The target is an N-acetyltransferase domain-containing protein from Bacteroidota: MNIRKGEKKDMKAVLDLIQELATFEKEPDAVVVTVADLERDGFGDYPLFHTFVAEVNGRIVGIALYYYRYSTWKGKTIHLEDLIVKEDMRGAGVGFELYSKIIEQGKIDKVRRIEWAVLDWNTPAIDFYIKSGAKILEDWRVAQMDENGINEFLSKL

The starting design is a 63-residue minibinder: SERLRLSEEYFSAFNRITFEDLTPEELDVYRRGFDFMAYVRAGPREASPEIVRLMGEIVERHA

Computed backbone of the complex, before any changes:
């Protein structure tokens, strides 16, 4: 197994893993991002995201996708958006190695925080994250406004 | 499913074991179990029968 930075040529495999996860979560139509979107947005002059890929025999079997956020209290920080292992490769420790790689990247970058989301009913994951040194924030809510919400709000101005 | 319930139960129990008490082989099983349990935007998945068996043996050994 080789963990390396993802390249533009990997974005089809990256999207396939993202789709596999969405389908398993019973949201098969939720992924609207395309390979062209990933290539444009991840590999231009100002990349919007970065990836690590886990590769076995030339096949990509796992990904960690992250991007930087700015915190007015902590400066540059890492947000881990996706951590995915291909279904037929689970149980080999790929996910743990990718998780570890993200933590290592935070050290290399000298960030003061790495953050990600976890479903509030996913007790095994929460327990692992706490054991590994993370803290669960229980007093924040995420607000989102989609395209329709944006248009509707502005139409009433 | 029963295998999903056991996967979740055993991995959560595994999280309560002090890592210094684990052999390197036992710690490897824990890291392999992670592939089924700790997703960023998804719920847990049932572990393979092999991983469920190994996790269960280790949890019982350290009970």
């Amino acid at each position: 197994m080789n963990i390396r930075k993802g390249e533009k040529k990997d974005m089809k495999a990256v999207l396939d893993l993202i789709q596999e996860l969405a389908t398993f979560e019973k949201e098969p139509d939720a992924v609207v991002v395309t390979v062209a979107d990933l290539e444009r947005d991840g590999f231009g002059d100002y990349p919007l995201f970065h990836t690590f890929v886990a590769e076995v025999n030339g096949r990509i079997v796992g990904i960690a996708l992250y991007y930087y956020r700015y915190s007015t209290w902590k400066g540059k920080t890492i947000h881990l958006e996706d951590l995915i292992v291909k279904e037929d490769m689970r149980g080999a420790g790929v996910g743990f190695e990718l998780y570890s790689k993200i933590i290592e990247q935070g050290k290399i970058d000298k960030v003061r925080r790495i953050e990600w989301a976890v479903l509030d009913w996913n007790t095994p994951a929460i327990d692992f994250y706490i054991k590994s040194g993370a803290k669960i924030l229980e007093d924040w809510r995420v607000a989102q406004m989609d395209e329709n919400g944006i248009n509707e709000f502005l139409s009433k101005l | 499913s029963e295998r999903l319930r056991l996967s979740e139960e055993y991995f959560s129990a595994f999280n309560r074991i002090t890592f210094e008490d684990l052999t390197p082989e036992e710690l490897d099983v824990y890291r392999r179990g992670f592939d089924f349990m700790a997703y960023v935007r998804a719920g847990p998945r049932e572990a393979s029968p092999e991983i469920v068996r190994l996790m269960g043996e280790i949890v019982e050994r350290h009970a």

The site includes the target's glycine-rich R90–G93 loop, the helix that follows it, a second helix spanning T123–K131, and a strand carrying L83. Binder helix 1 lies against target P124, D127 and F128, helix 2 meets the glycine-rich loop, and the binder loop at positions 38–45 reaches toward target L21, E25 and W116. None of these binders has been made or assayed, and all structures and binding effects are computed. Each mutant is built on and compared with the current lead, initially the starting design.

The S12→A, Y39→P mutant has a lower estimated affinity than the current lead. Binder Y39 packs against and hydrogen-bonds to target R90, whereas proline only grazes target N122 and Y129. Binder S12 has little contact to lose, so removal of the tyrosine is the likelier cause, although the two mutations are not separated.

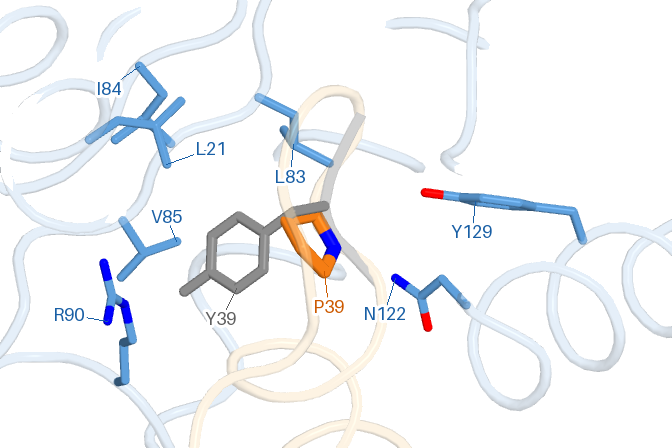
Y39→P is shown near target L83, R90, N122 and Y129, with the old side chain gray, the new one orange and target residues blue. Throughout, dashed lines are the polar contacts of just the one model drawn; the description keeps to bonds found in a majority of the models.

Introduced together, F11→E, S12→T and N15→L are a major predicted setback for binding. In the current lead, F11 rests on target P124 and F128, and N15 on target D127 and F128. The mutant cannot be placed reliably, but a carboxylate would plausibly suit that nonpolar patch less well than a phenyl ring.

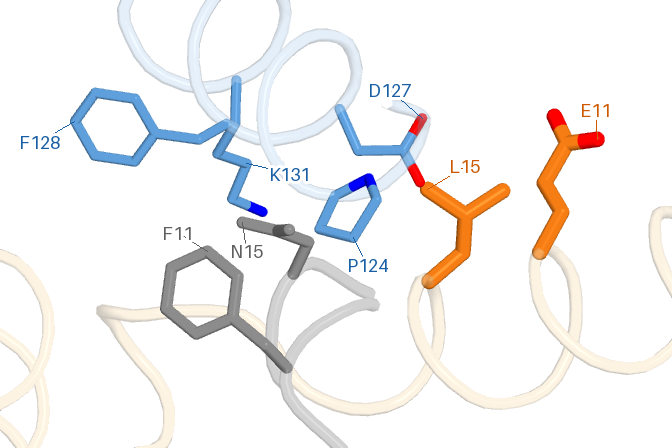
N15→L and F11→E are superposed on the current lead's pose beside target P124, D127, F128 and K131.

In the modelled complex, D35→L with M37→Y is strongly affinity-reducing. Binder D35 hydrogen-bonds to the target backbone from G91 through G95, and binder M37 touches target P124. No dependable binding mode emerges for the mutant. Glycine-rich loops at the start of a helix often cradle anions with their backbone NH groups, an interaction leucine cannot make.

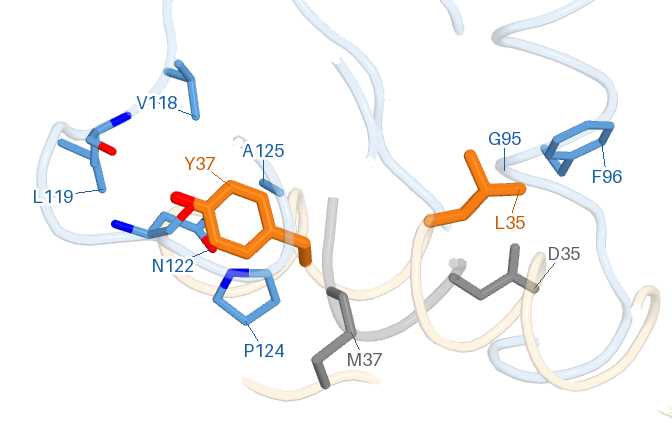
D35→L and M37→Y are overlaid on the current lead's pose near target G95, F96, P124 and A125.

By prediction, the combination Y30→M, F34→V and F36→W probably impairs recognition of the target. Binder F34 sits among target L83, G95, F96, Y99 and F128, while binder Y30 and F36 meet target F128 and R90–G91, respectively. Valine may underfill the pocket, although the mutant's placement is uncertain and either accompanying mutation could contribute.

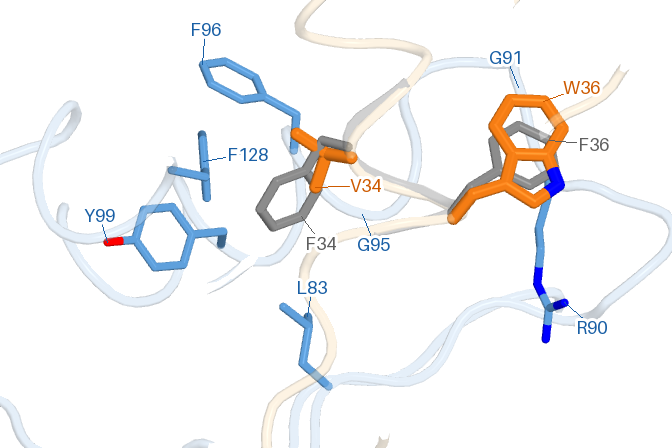
F34→V and F36→W are shown with target L83, R90, G91, F96, Y99 and F128.

The affinity of the F11→V, D35→E, Y39→G mutant is estimated to be far below that of the current lead. Its geometry is unresolved. It removes the rings that cover target P124, F128 and R90, and although glutamate keeps the charge at binder position 35, its extra methylene may misalign the carboxylate with the target backbone.

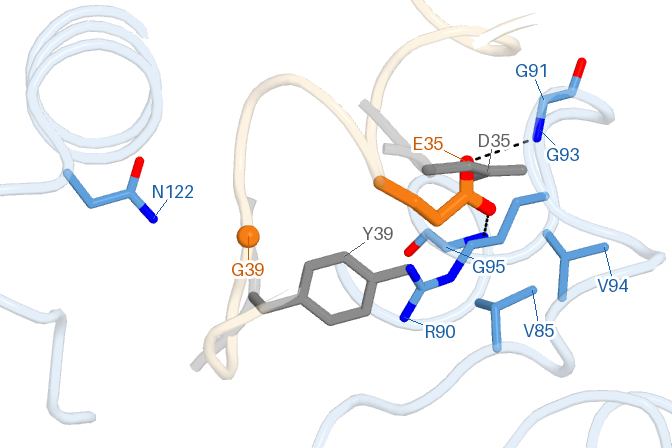
D35→E and Y39→G are shown with target V85, R90, G91, G93, V94 and G95.

In this binder, V40→Y, R41→H and A42→K together are an expected setback for binding. Binder V40 contacts target L80, L83 and W116, binder R41 pairs with target E81 and D82, and binder A42 lies against target L21 and E25. Added bulk and weakened salt bridges could both matter, but the mutant has no reliable pose in which to check this.

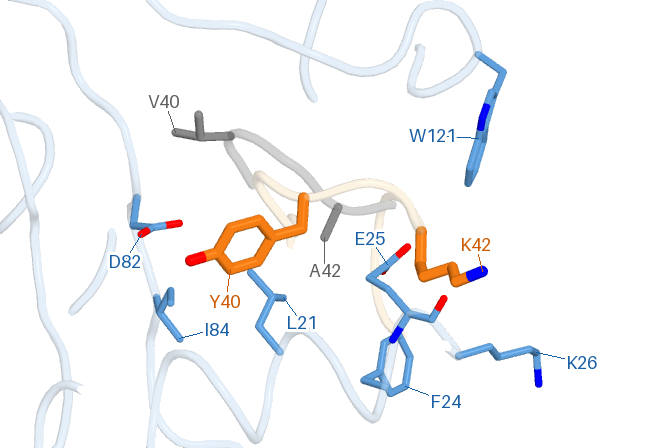
V40→Y and A42→K are laid onto the current lead's pose near target L21, F24, E25, D82 and W121.

For the computed complex, the F19→D, F36→Y, A42→G mutant is strongly affinity-enhancing, and it becomes the current lead. Binder D19 forms a salt bridge with target K131, where phenylalanine only packed. Binder Y36 keeps the contact with target R90 and G91 and adds a hydrogen bond to the R90 backbone. Binder G42 gives up packing on target L21 and E25 but retains its backbone bond to target N122. Elsewhere, binder Y30 gains a hydrogen bond to target K131. Better polar pairing plausibly contributes, though no single mutation can be credited.

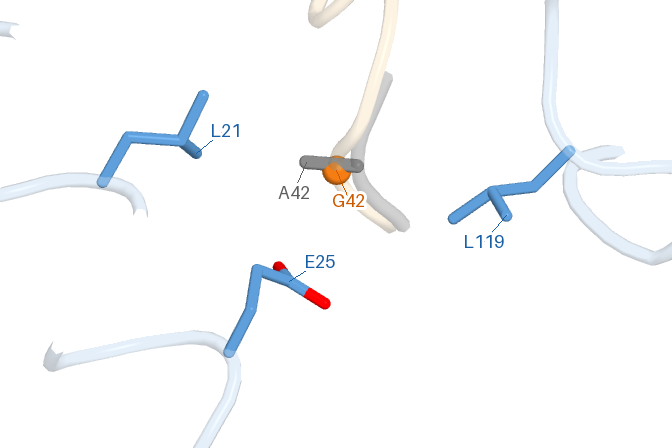
A42→G is shown with target L21, E25 and L119.

As modelled, S12→T, D19→L and Y39→P together probably impair recognition severely. Leucine reduces the salt bridge with target K131 to simple packing, and binder Y30 loses its hydrogen bond to that lysine. Proline forfeits binder Y39's packing on target L21, I84 and R90 and its hydrogen bonds to target V85 and R90. Binder T12 makes only glancing contacts, which seem to offer little compensation.

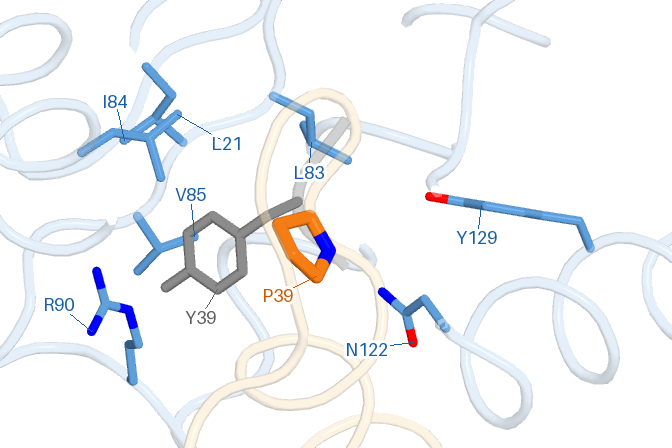
Y39→P is shown with target L21, I84, V85, R90, N122 and Y129.

The I17→V, R31→W, R32→Q mutant is estimated to bind much more weakly than the current lead. Binder V17 preserves the backbone bond to target K131, and binder W31 reaches target F128 as well as F96. Binder Q32 stays against target G91 and A92 but lacks arginine's hydrogen bond to the G91 backbone, and binder F34 loses touch with target Y129. These modest changes do not fully explain so large a drop.

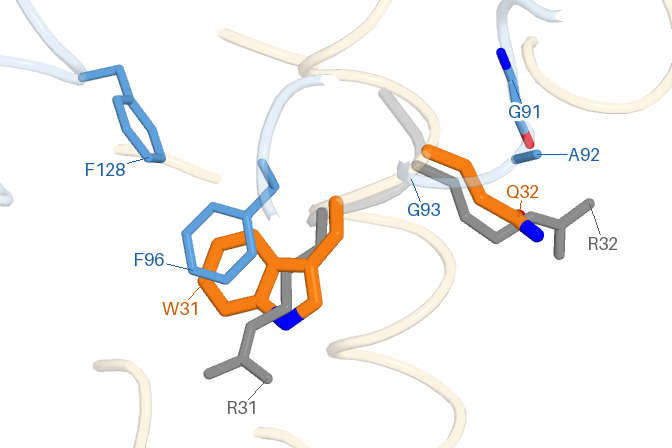
R32→Q and R31→W are shown with target G91, A92, G93, F96 and F128.

Introducing R32→T, G43→H and P44→Y is a large setback for predicted binding. In the current lead, R32 bonds to the backbone of target G91, the G43 backbone bonds to target E25, and P44 rests on target W121 and N122. The mutant finds no well-defined placement. Glycine and proline have unusual backbone preferences, so replacing both may reshape the binder loop.

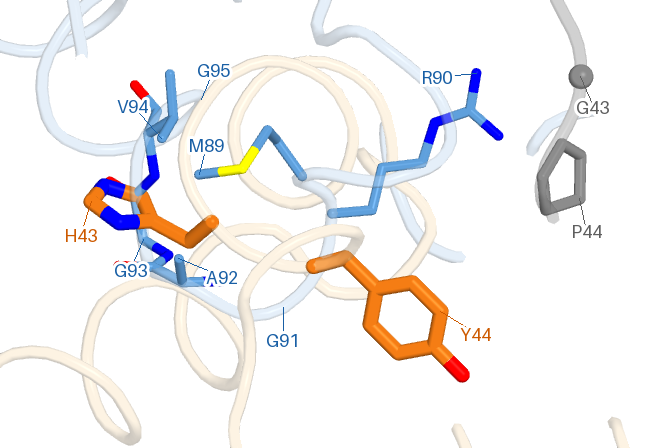
P44→Y and G43→H are superposed on the current lead's pose, with target residues M89 through G95 drawn.

In complex with the target, the I17→Q, D35→N, R45→Y mutant is computed to lose much of its affinity. The original residues contact target K131, the G91–F96 backbone, and F24, E25 and R90, respectively; the new contacts cannot be assigned with confidence. Asparagine resembles aspartate in shape but is neutral and trades an acceptor oxygen for a donor group, which may suit backbone NH groups poorly.

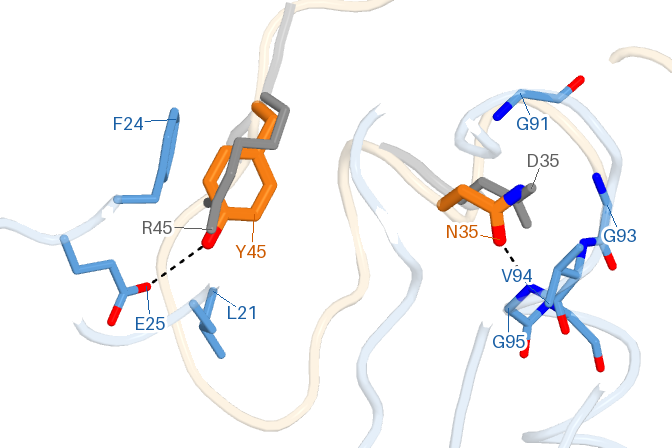
D35→N and R45→Y are shown with target F24, E25, G91 and G93 through F96.

According to the prediction, F14→I with T18→P probably enhances recognition, and this mutant becomes the current lead. The backbone of binder I14 hydrogen-bonds to target K131, which F14 only brushed, and binder P18 comes into light contact with the same lysine. Binder Y39 and V40 shed some packing. Since the new bond uses the main chain, the pair may act by adjusting the end of helix 1 and the adjoining loop.

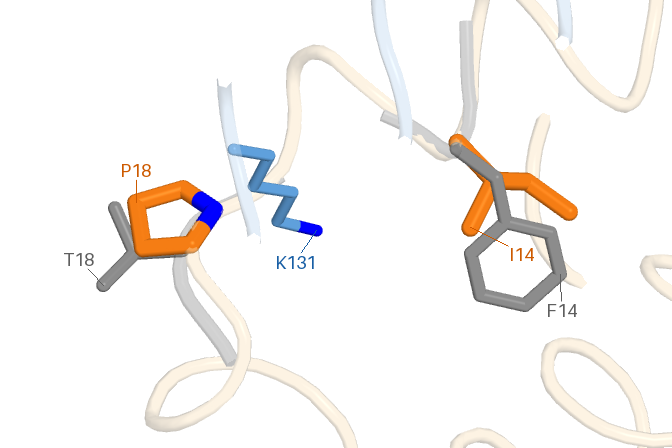
F14→I and T18→P are shown with target K131.

The S12→R, V40→P, R45→Y mutant has a higher estimated affinity than the current lead and replaces it. Where serine scarcely reached the target, binder R12 lies along target T123 and P124 and forms a salt bridge with target D127. Binder P40 keeps contact with target L83 and W116 but not L80. Binder Y45 still packs against target F24 and R90, losing a salt bridge to target E25 but removing a positive charge from beside R90. Binder M37 also gains a main-chain bond to target A125. Improved charge matching is a reasonable inference for the set as a whole.

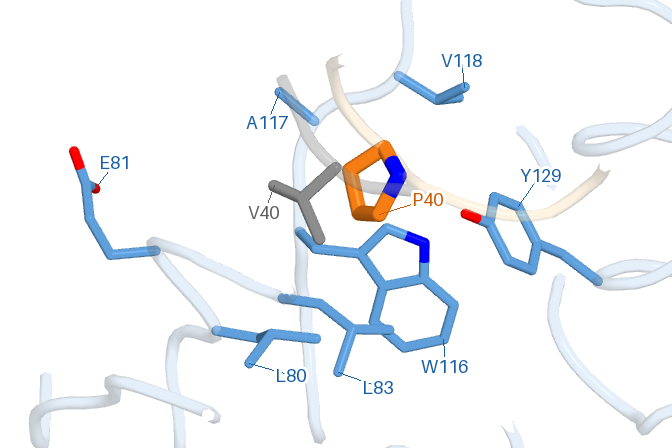
V40→P is shown with target L80, E81, L83, W116 and Y129.

Added to this binder, E8→R and N15→D are a predicted setback for binding. Binder R8 gains a hydrogen bond to target T123, but binder D15 loses asparagine's bond to the backbone of target P124 and places a negative charge beside target D127. The bond from binder M37 to target A125 also disappears. These costs appear to outweigh the gain.

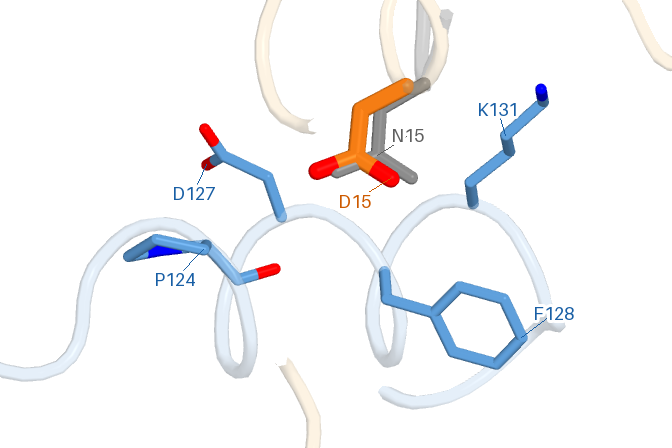
N15→D is shown with target P124, D127, F128 and K131.

In the modelled complex, D35→N with Y45→F sharply reduces affinity. Of binder D35's hydrogen bonds along target G91–F96, asparagine keeps only that to G91. Binder F45 makes no persistent contact, and binder Y30 and M37 lose their bonds to target K131 and A125. The result is consistent with the target loop needing a carboxylate, although position 45 changes too.

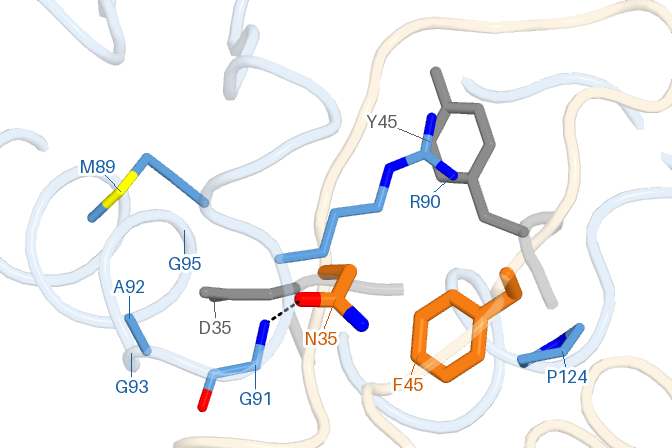
D35→N and Y45→F are shown with target M89, R90, G91, A92, G93 and G95.

By computation, D35→A, M37→V and R41→E together probably impair recognition greatly. No trustworthy pose is obtained. Alanine has no side-chain acceptor for the glycine-rich loop, β-branched valine may disturb the helix beside target P124, and glutamate reverses the charge of binder R41, which in the current lead pairs with target E25.

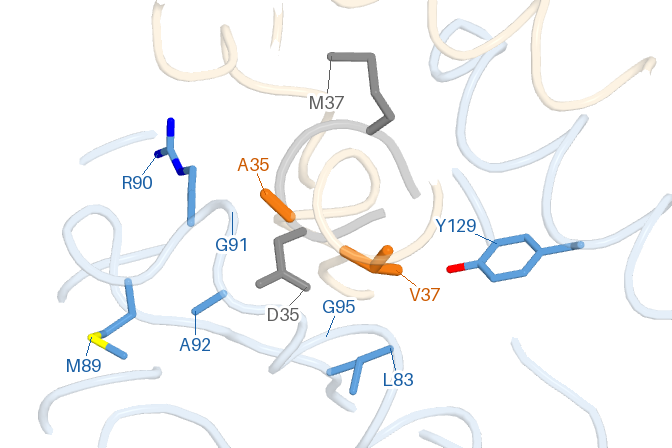
D35→A and M37→V are shown with target L83, R90, G91, A92, G95 and Y129.

The estimated affinity of the N15→A, Y30→R, Y45→F mutant is lower than that of the current lead. Alanine drops the hydrogen bond to the backbone of target P124. Binder R30 puts a like charge next to target K131, which loses its bonds to binder position 30 and to the backbones of binder I14 and I17. Here binder F45 does pack against target L21, F24, E25 and R90, so the disruption around K131 and P124 seems the likelier explanation.

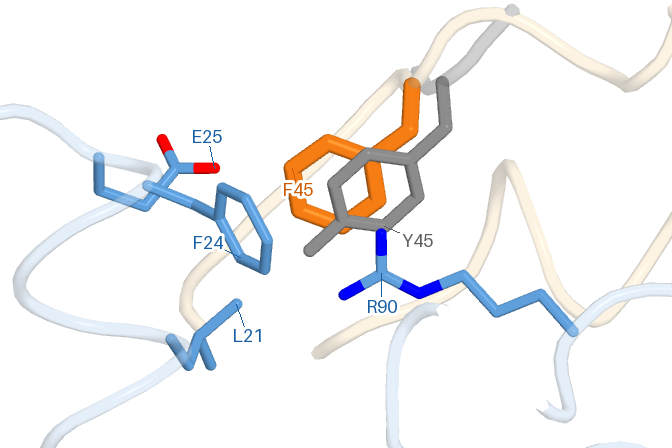
Y45→F is shown with target L21, F24, E25 and R90.

The best design overall carries S12→R, F14→I, T18→P, F19→D, F36→Y, V40→P, A42→G and R45→Y. It is predicted to bind far better than the starting design, with a confidently modelled interface.

Its sequence is: SERLRLSEEYFRAINRIPDEDLTPEELDVYRRGFDYMAYPRGGPYEASPEIVRLMGEIVERHA

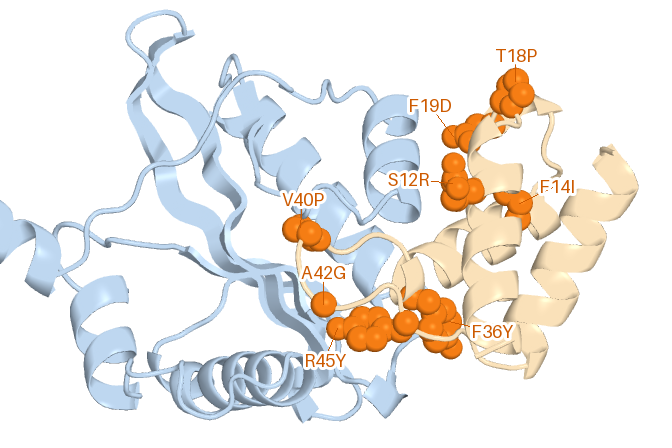
The whole final complex is shown with the target pale blue, the binder pale orange and the side chains that differ from the start as orange spheres.

The predictions favor a binder that presents aspartate at position 35 to the target's G91–F96 backbone. Every mutant with leucine, glutamate, asparagine or alanine there fares far worse, though each carries other mutations. Around this anchor, the favored binder has F34 in the hydrophobic pocket by target F96, Y99 and F128, R32 and Y36 bonding to the glycine-rich loop, and F11 covering target P124 and F128.

Along the target's T123–K131 helix, the predictions favor complementary polar groups: binder R12 for target D127, binder N15 for the backbone of target P124, and binder D19, Y30 and the backbones of I14 and I17 around target K131. In the binder loop they favor tyrosines at 39 and 45, compact residues at 40 and 42, arginine at 41, and retention of G43 and P44. Because the mutations come in groups, these preferences remain inferences. On that basis, the features to avoid are like charges beside target D127 or K131, proline at binder position 39, smaller nonaromatic residues at 11 and 34, bulk at 40 and 42–44, and above all the loss of binder D35.